Reshaping a minibinder for the copper export regulator

The target was the copper export regulator, or possibly one domain of it: MNIGEASEQSGLPVKTIRYYEDIGLVRPLRSENGYRDFIDADLQRLKFLQRSRSLGFSIDECRELLSLYEDRNRASADVKAITRAKIKEVDRKIEELRSLKKVLSELVTACHGDDRPNCPIIDDLSGQHDHDQLDEDSRQA

The starting design was a 63-residue minibinder: SRAARIRRMAIYARDKAQRIHDRTVADYDGPEGPEREKTFDGRIIRLLEEIIAALEALIKALQ

In silico complex, binder last:
């Protein structure tokens, strides 16, 4: 199949497929006319790369995983190790983003409390009332 | 003041987002341009850039 068909079937842009060829992740043969000819094995590599890159595997990790896929003599322990390292990286990123979300939630709460369509910052800057904080004090009086 | 407290919280959030952004960028080895948003790390980078821009605008408004 040509590069356009490989792009459609893999979900990768043509430019990305050329990049993967340039760095040696995929090596399609050339037809007699000089066009790239992707066989089923090439398409499976492109599909693997699309999925792995979407999940956050680096180019180097993808290269290593592809070498293990083609070398049936390698133990499954090597695949587990690469995958476990990736899971640990993903978990770290999740925790960092969760921590940021907590800070953003506290900022929203400090602005208004709850259920408001507008930021109270504009109200405060204009000299208008801060309804939620005034309401708390009023209830105690 | 309440505006000053909110401004300090926004600075803290911006600095935290910036640290996560810089680390993610340093680790990023994927394609540039439109294809970046099709990767896990690329989507995180874009999200953080949008959050940072919004927080910087808020910080400036509260000077």

Nothing was measured in a lab, so every structure and outcome here is a computer prediction.

Round 1 changed the binder's Met9 to Phe and Ala17 to Tyr, both in its first helix. Met9 had rested against the target's Glu106, Leu107 and Ala110, and Ala17 against its Leu100. Predicted affinity was lower, and the variant could not be placed reliably. Either rigid ring may have been too bulky for these close contacts.

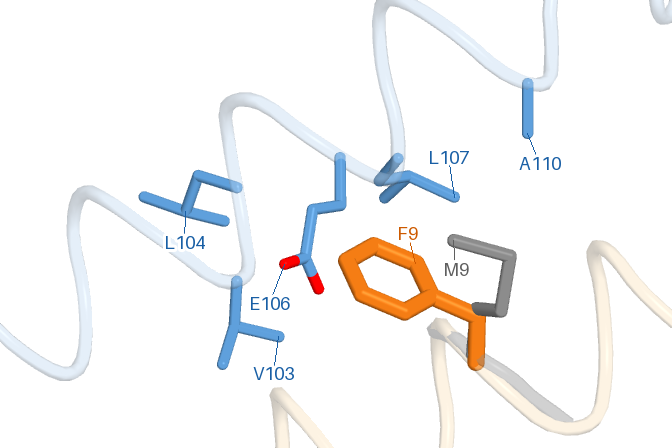
Met9 to Phe laid onto the earlier pose near the target's Glu106, Leu107 and Ala110, with the old side chain gray, the new one orange and target residues blue. Throughout, dashed lines are the polar contacts of just the one model drawn; the discussion ignores those that don't recur across predictions.

Round 2 took Arg2 to Lys at the start of that helix, where the arginine had hydrogen-bonded to the backbone of the target's Cys111. Predicted affinity hardly moved. Lysine kept the positive charge but only grazed the target's Ala110, suggesting that the bond mattered little.

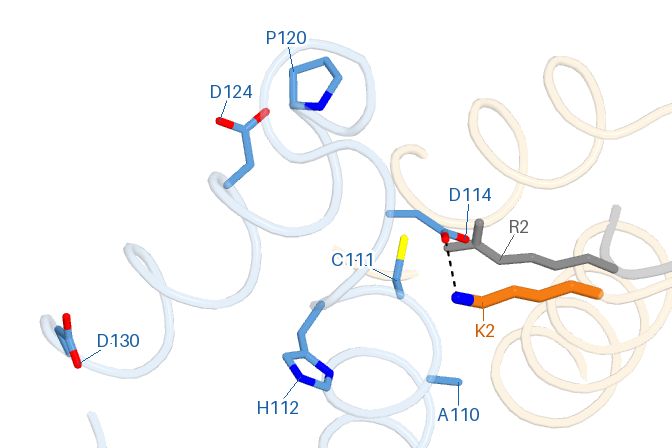
Arg2 to Lys beside the target's Ala110 and Cys111.

Round 3 paired Arg23 to Lys with Arg46 to Lys. Arg23, in the first helix, had formed a salt bridge with the target's Glu96 while sitting near its like-charged Arg92. Arg46, in the third, had no lasting target contact. The variant was expected to bind about as well as the incumbent, the best design so far. Both mutations preserved charge, but the pose was too uncertain to show whether the bridge survived.

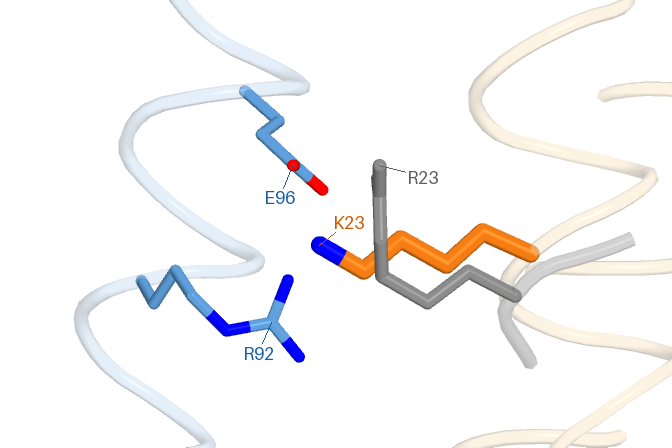
Arg23 to Lys with the target's Arg92 and Glu96.

Round 4 changed Leu48 to Tyr and Leu55 to Phe in the third helix. Leu48 had brushed the target's Leu97 and Leu100, while Leu55 lay against its Leu104. This was expected to be a weaker binder. No dependable pose emerged, though crowding by either ring was a plausible cause.

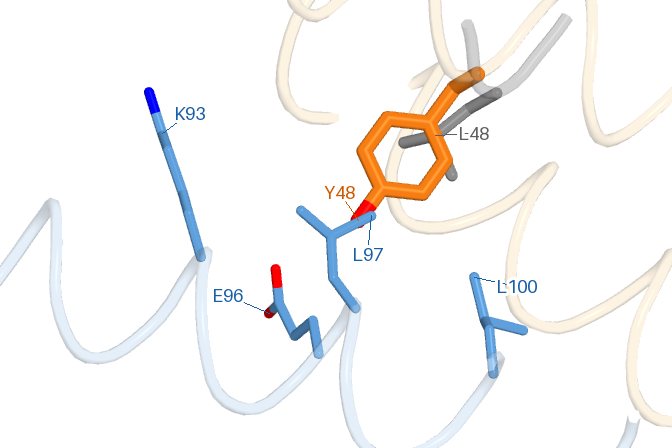
Leu48 to Tyr near the target's Leu97 and Leu100.

In round 5 the mutation was Phe40 to Leu, at the start of the third helix, where the ring had covered the target's Gly56. Predicted affinity stayed level. Leu40 made a backbone-to-backbone hydrogen bond with the target's Ser54, while the binder's Leu58 lost contact with the target's Ile121. The ring itself seemed dispensable.

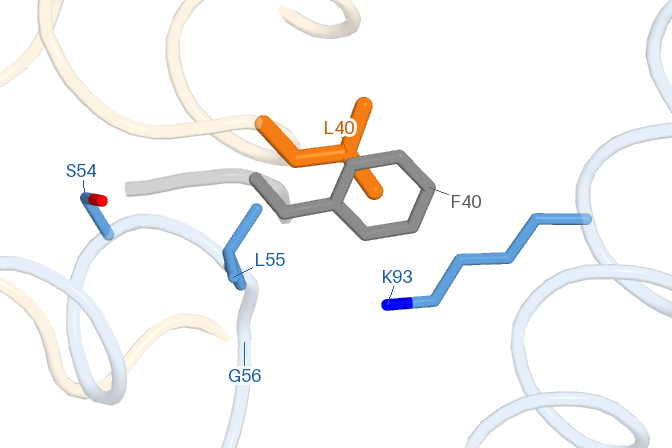
Phe40 to Leu beside the target's Ser54 and Gly56.

Round 6 turned Arg5 to Asn, replacing a first-helix residue that had only just reached the target's Ala110. The binding prediction was essentially unchanged. The shorter asparagine found no regular partner, but there had probably been little to lose.

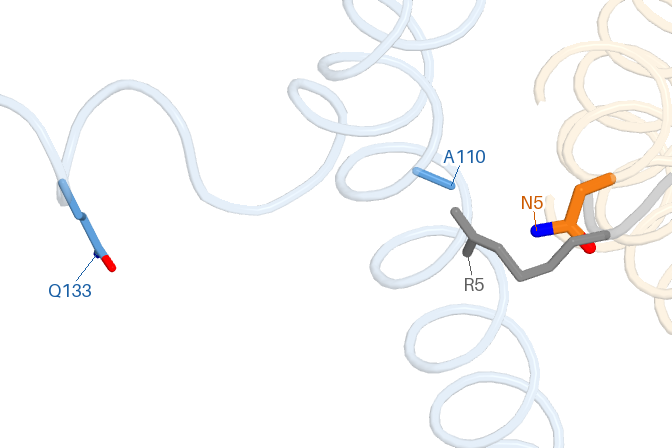
Arg5 to Asn near the target's Ala110.

Round 7 changed Phe40 to Gln, again at the contact with the target's Gly56. Predicted affinity fell, and the pose became uncertain. Since leucine had been tolerated, the trouble was probably glutamine's polar amide, which is costly to bury without hydrogen-bond partners.

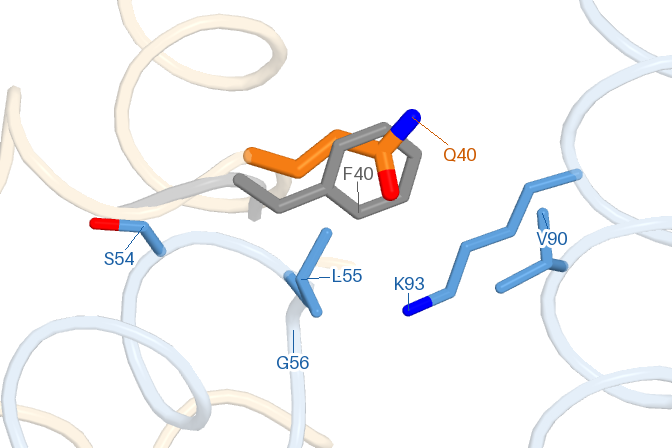
Phe40 to Gln laid onto the earlier pose, near the target's Leu55 and Gly56.

Round 8 combined Glu35 to Leu, in the second helix, with Leu55 to Phe. The old residues had touched the target's Pro13 and Leu104, respectively. The pair was expected to make a weaker binder, and no trustworthy pose was found. Phe55 had now appeared in two weaker variants, but never alone, and the loss of Glu35's charge could also have been responsible.

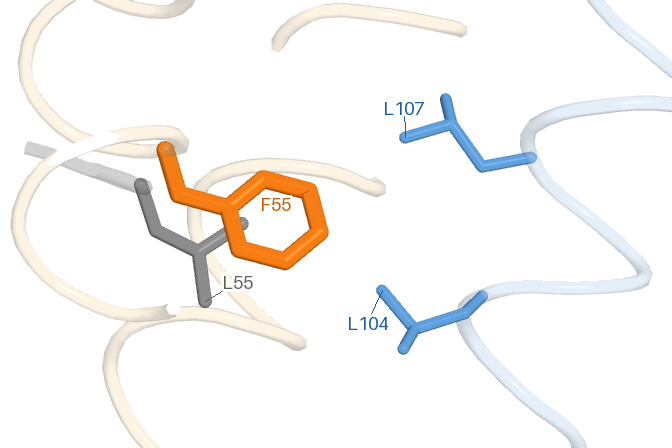
Leu55 to Phe with the target's Leu104 and Leu107.

Round 9 brought Arg5 to Gln and Leu48 to Arg. Both old residues had made only glancing contacts, Arg5 with the target's Ala110 and Leu48 with its Leu97 and Leu100. Predicted affinity was lower, with no settled pose. Position 5 had already tolerated an amide, so suspicion fell on Arg48. As with tyrosine there, a larger, more polar side chain may have fitted poorly beside the target's leucines.

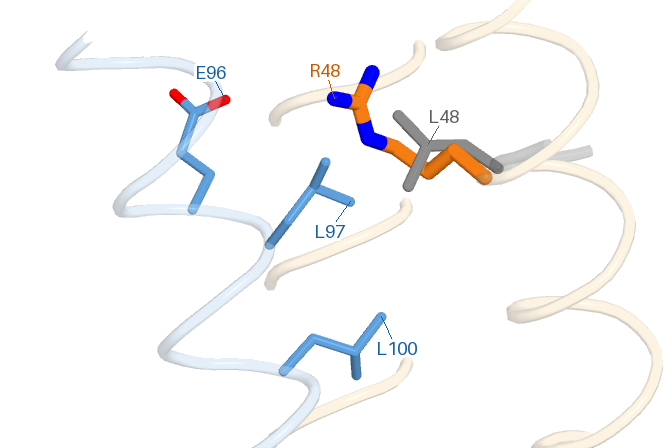
Leu48 to Arg near the target's Glu96, Leu97 and Leu100.

Round 10 changed Leu62 to Met at the far end of the third helix, where leucine had leaned on the target's Ile121. The variant was expected to be neither stronger nor weaker. Methionine made no persistent contact, so this edge of the interface appeared to contribute little.

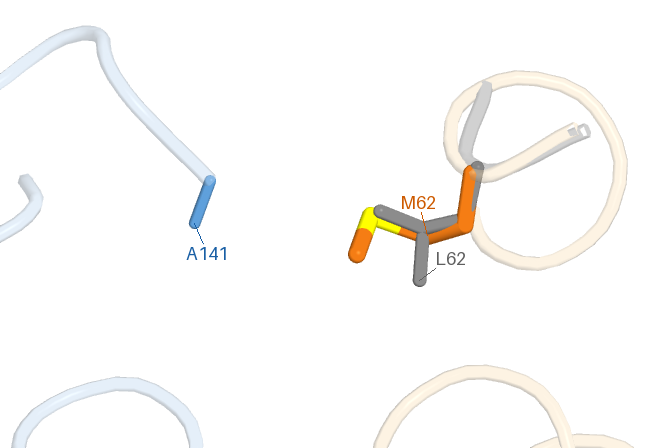
Leu62 to Met near the target's Ala141, with the old binder laid onto the new pose.

Round 11 tried Arg2 to Pro, replacing the side chain bonded to the backbone of the target's Cys111. Predicted affinity held steady. Proline only skimmed the target's Asp114. It is often tolerated in a helix's first turn, and neither the charge nor the hydrogen bond seemed necessary here.

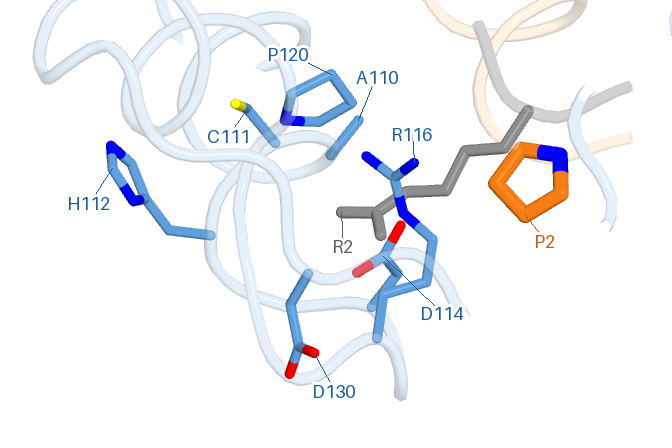
Arg2 to Pro near the target's Cys111 and Asp114.

Round 12 changed Lys16 to Met in the first helix. The lysine had hydrogen-bonded to the target's Ser99 and lain across its Ser99, Leu100 and Val103. Predicted affinity was much the same. Methionine lost the bond but still covered those residues, suggesting that lysine's long carbon chain was its useful part. The starting design remained the incumbent.

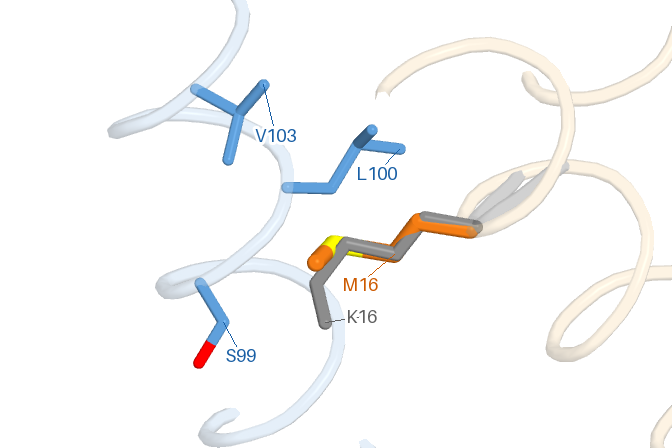
Lys16 to Met against the target's Ser99, Leu100 and Val103.

Round 13 changed Lys38 to Gln in the second helix, where lysine had made slight contact with the target's Ser54. Predicted affinity was far higher, and this variant became the incumbent. Gln38 hydrogen-bonded to the backbone of the target's Gly11 and nestled against its Pro13. Elsewhere, the binder's Asp27 gained a salt bridge to the target's Lys93, Pro31 met the target's Tyr19, and Pro34 met its Pro13. The neutral amide may have anchored the binder's middle section to this target loop, letting its neighbours settle in.

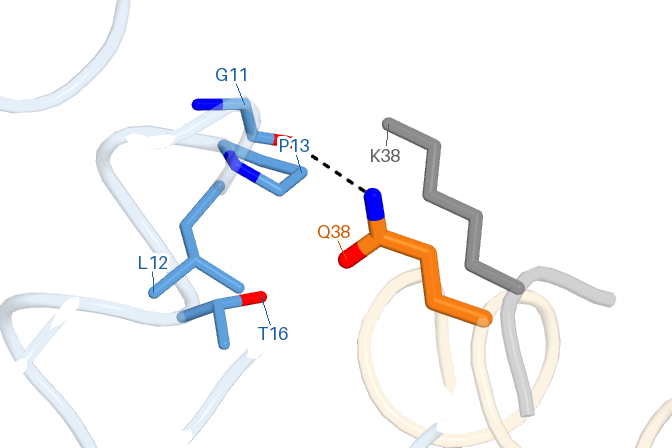
Lys38 to Gln beside the target's Gly11 and Pro13.

Round 14 paired Asp29 to Asn with Phe40 to Met. Asp29, in a binder loop, had formed a salt bridge with the target's Arg53, touched its Ser58 and Ile59, and hydrogen-bonded to Ile59's backbone. Phe40 had made a backbone-to-backbone bond with the same Arg53 and contacted the target's Leu55, Gly56 and Val90. The result was expected to be a weaker binder. Asn29 bonded to the target's Asp60 instead, and Met40 touched its Gly56 and Lys93. Losing both links to Arg53 was a likely cost, though the mutations' effects could not be separated.

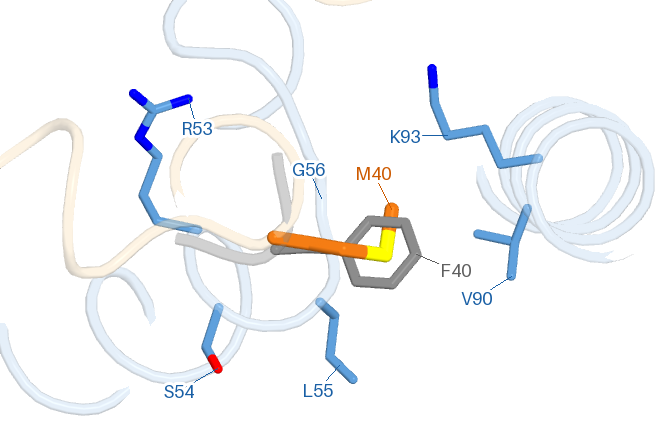
Phe40 to Met among the target's Arg53, Gly56 and Lys93.

Round 15 revisited Phe40 to Leu, now with Gln38 present and the ring lying against the target's Leu55, Gly56 and Val90. This was expected to be a stronger binder, and it took over as incumbent. Leu40 kept the backbone bond to the target's Arg53 and the contacts with Leu55 and Gly56, but not Val90. Those contacts did not explain the gain. The mutation had made no difference in round 5, so the smaller hydrophobic side chain may have suited the fit that came with Gln38.

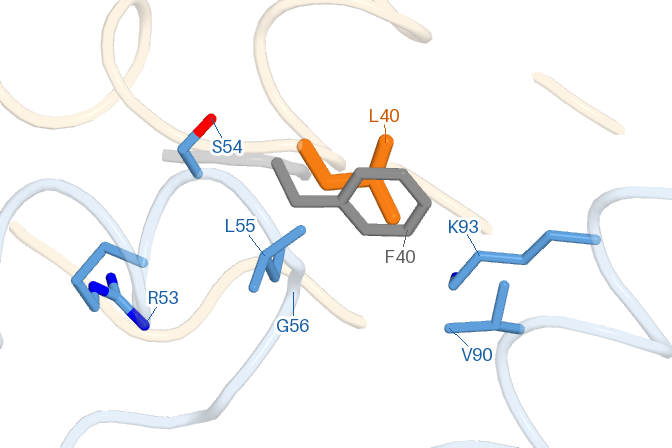
Phe40 to Leu with the target's Arg53, Leu55, Gly56 and Val90.

Round 16 repeated Arg2 to Lys, with the arginine now hydrogen-bonded to the backbone of the target's Ala110. Predicted affinity showed no real change, and the incumbent stayed. Lysine rested against the target's Asp114, another sign that this position was permissive.

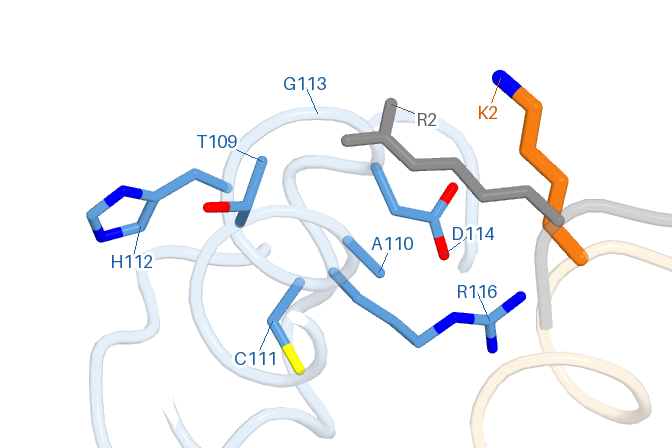
Arg2 to Lys near the target's Ala110 and Asp114.

Round 17 combined Glu32 to Pro with Asp41 to Glu. Glu32 sat in the binder's loop without a stable target contact, while Asp41, in the third helix, formed a salt bridge with the target's Lys93. Predicted affinity rose, and both mutations entered the incumbent. Pro32 only grazed the target's Lys15, and Glu41 its Gly56. The bridge was gone, but Lys93 gained a hydrogen bond with the binder's Thr24 and a contact with its Ile44. Proline may have stiffened the loop, or the change at 41 may have freed Lys93 for new partners. Neither was tested alone.

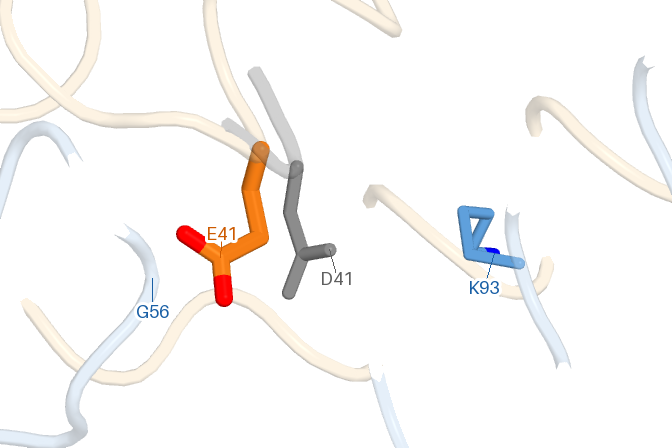
Asp41 to Glu near the target's Gly56 and Lys93.

Round 18 changed Tyr28 to His and Pro31 to Ile in the same loop. Tyr28 had lightly touched the target's Arg53, and Pro31 had sat against its Tyr19. Predicted affinity was far lower. His28 held no consistent contact, and Ile31 just reached Arg53. The binder's Asp29 lost the target's Ser58, and Pro34 lost its Pro13. New contacts from the binder's Glu35 to Tyr19, and between the backbones of Gln38 and the target's Ser54, evidently did not compensate. Either mutation may have disturbed the loop's shape.

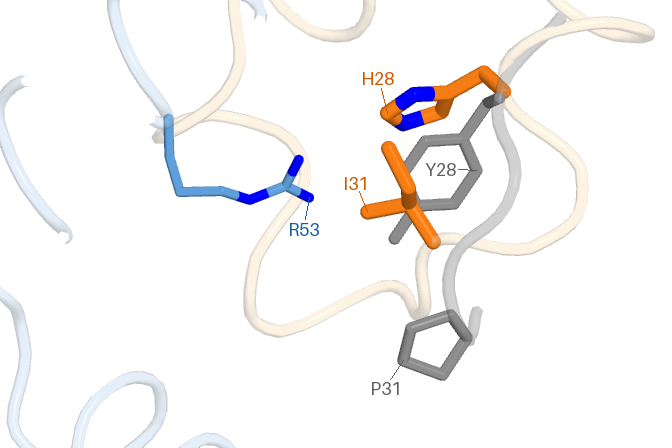
Pro31 to Ile and Tyr28 to His near the target's Arg53, with the old binder laid onto the new pose.

The best design came from round 17 and carried Glu32 to Pro, Lys38 to Gln, Phe40 to Leu and Asp41 to Glu. Its interface was confidently modelled, and it was expected to be a far stronger binder than the start: SRAARIRRMAIYARDKAQRIHDRTVADYDGPPGPEREQTLEGRIIRLLEEIIAALEALIKALQ

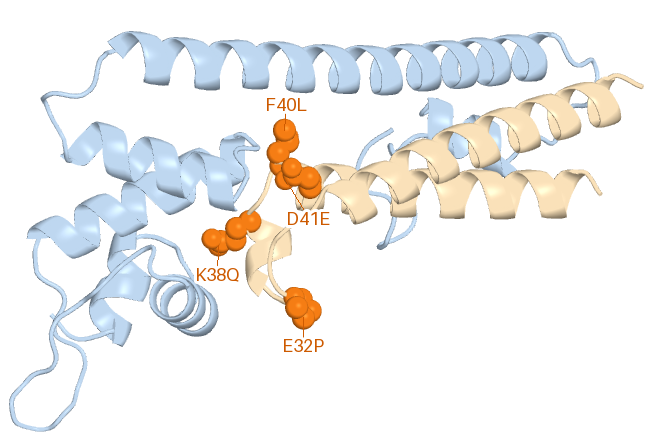
The whole final complex, with the target pale blue, the binder pale orange and side chains that differ from the start as orange spheres.

The predictions favored a binder that covered the target's hydrophobic helical face, including Leu97, Leu100, Val103, Leu104, Leu107 and Ala110. The binder's Ile6, Met9, Tyr12, Ala17, Ile20, Ile44, Ile51, Leu55 and Leu58 did this, helped by a long side chain at 16. Paired mutations that added rings at 9, 17, 48 or 55, or a charge at 48, all lowered predicted affinity, while positions 2, 5 and 62 tolerated what was tried.

The gains came in the binder's middle. There the predictions favored glutamine at 38 for the target's Gly11 and Pro13, and alongside it leucine at 40 for the target's Leu55 and Gly56, with Pro32 and Glu41 as a pair. They also favored keeping the acidic Asp29 and Glu35, which both bridged to the target's Arg53 in the final model, and avoiding a polar amide at 40 or the joint replacement of Tyr28 and Pro31.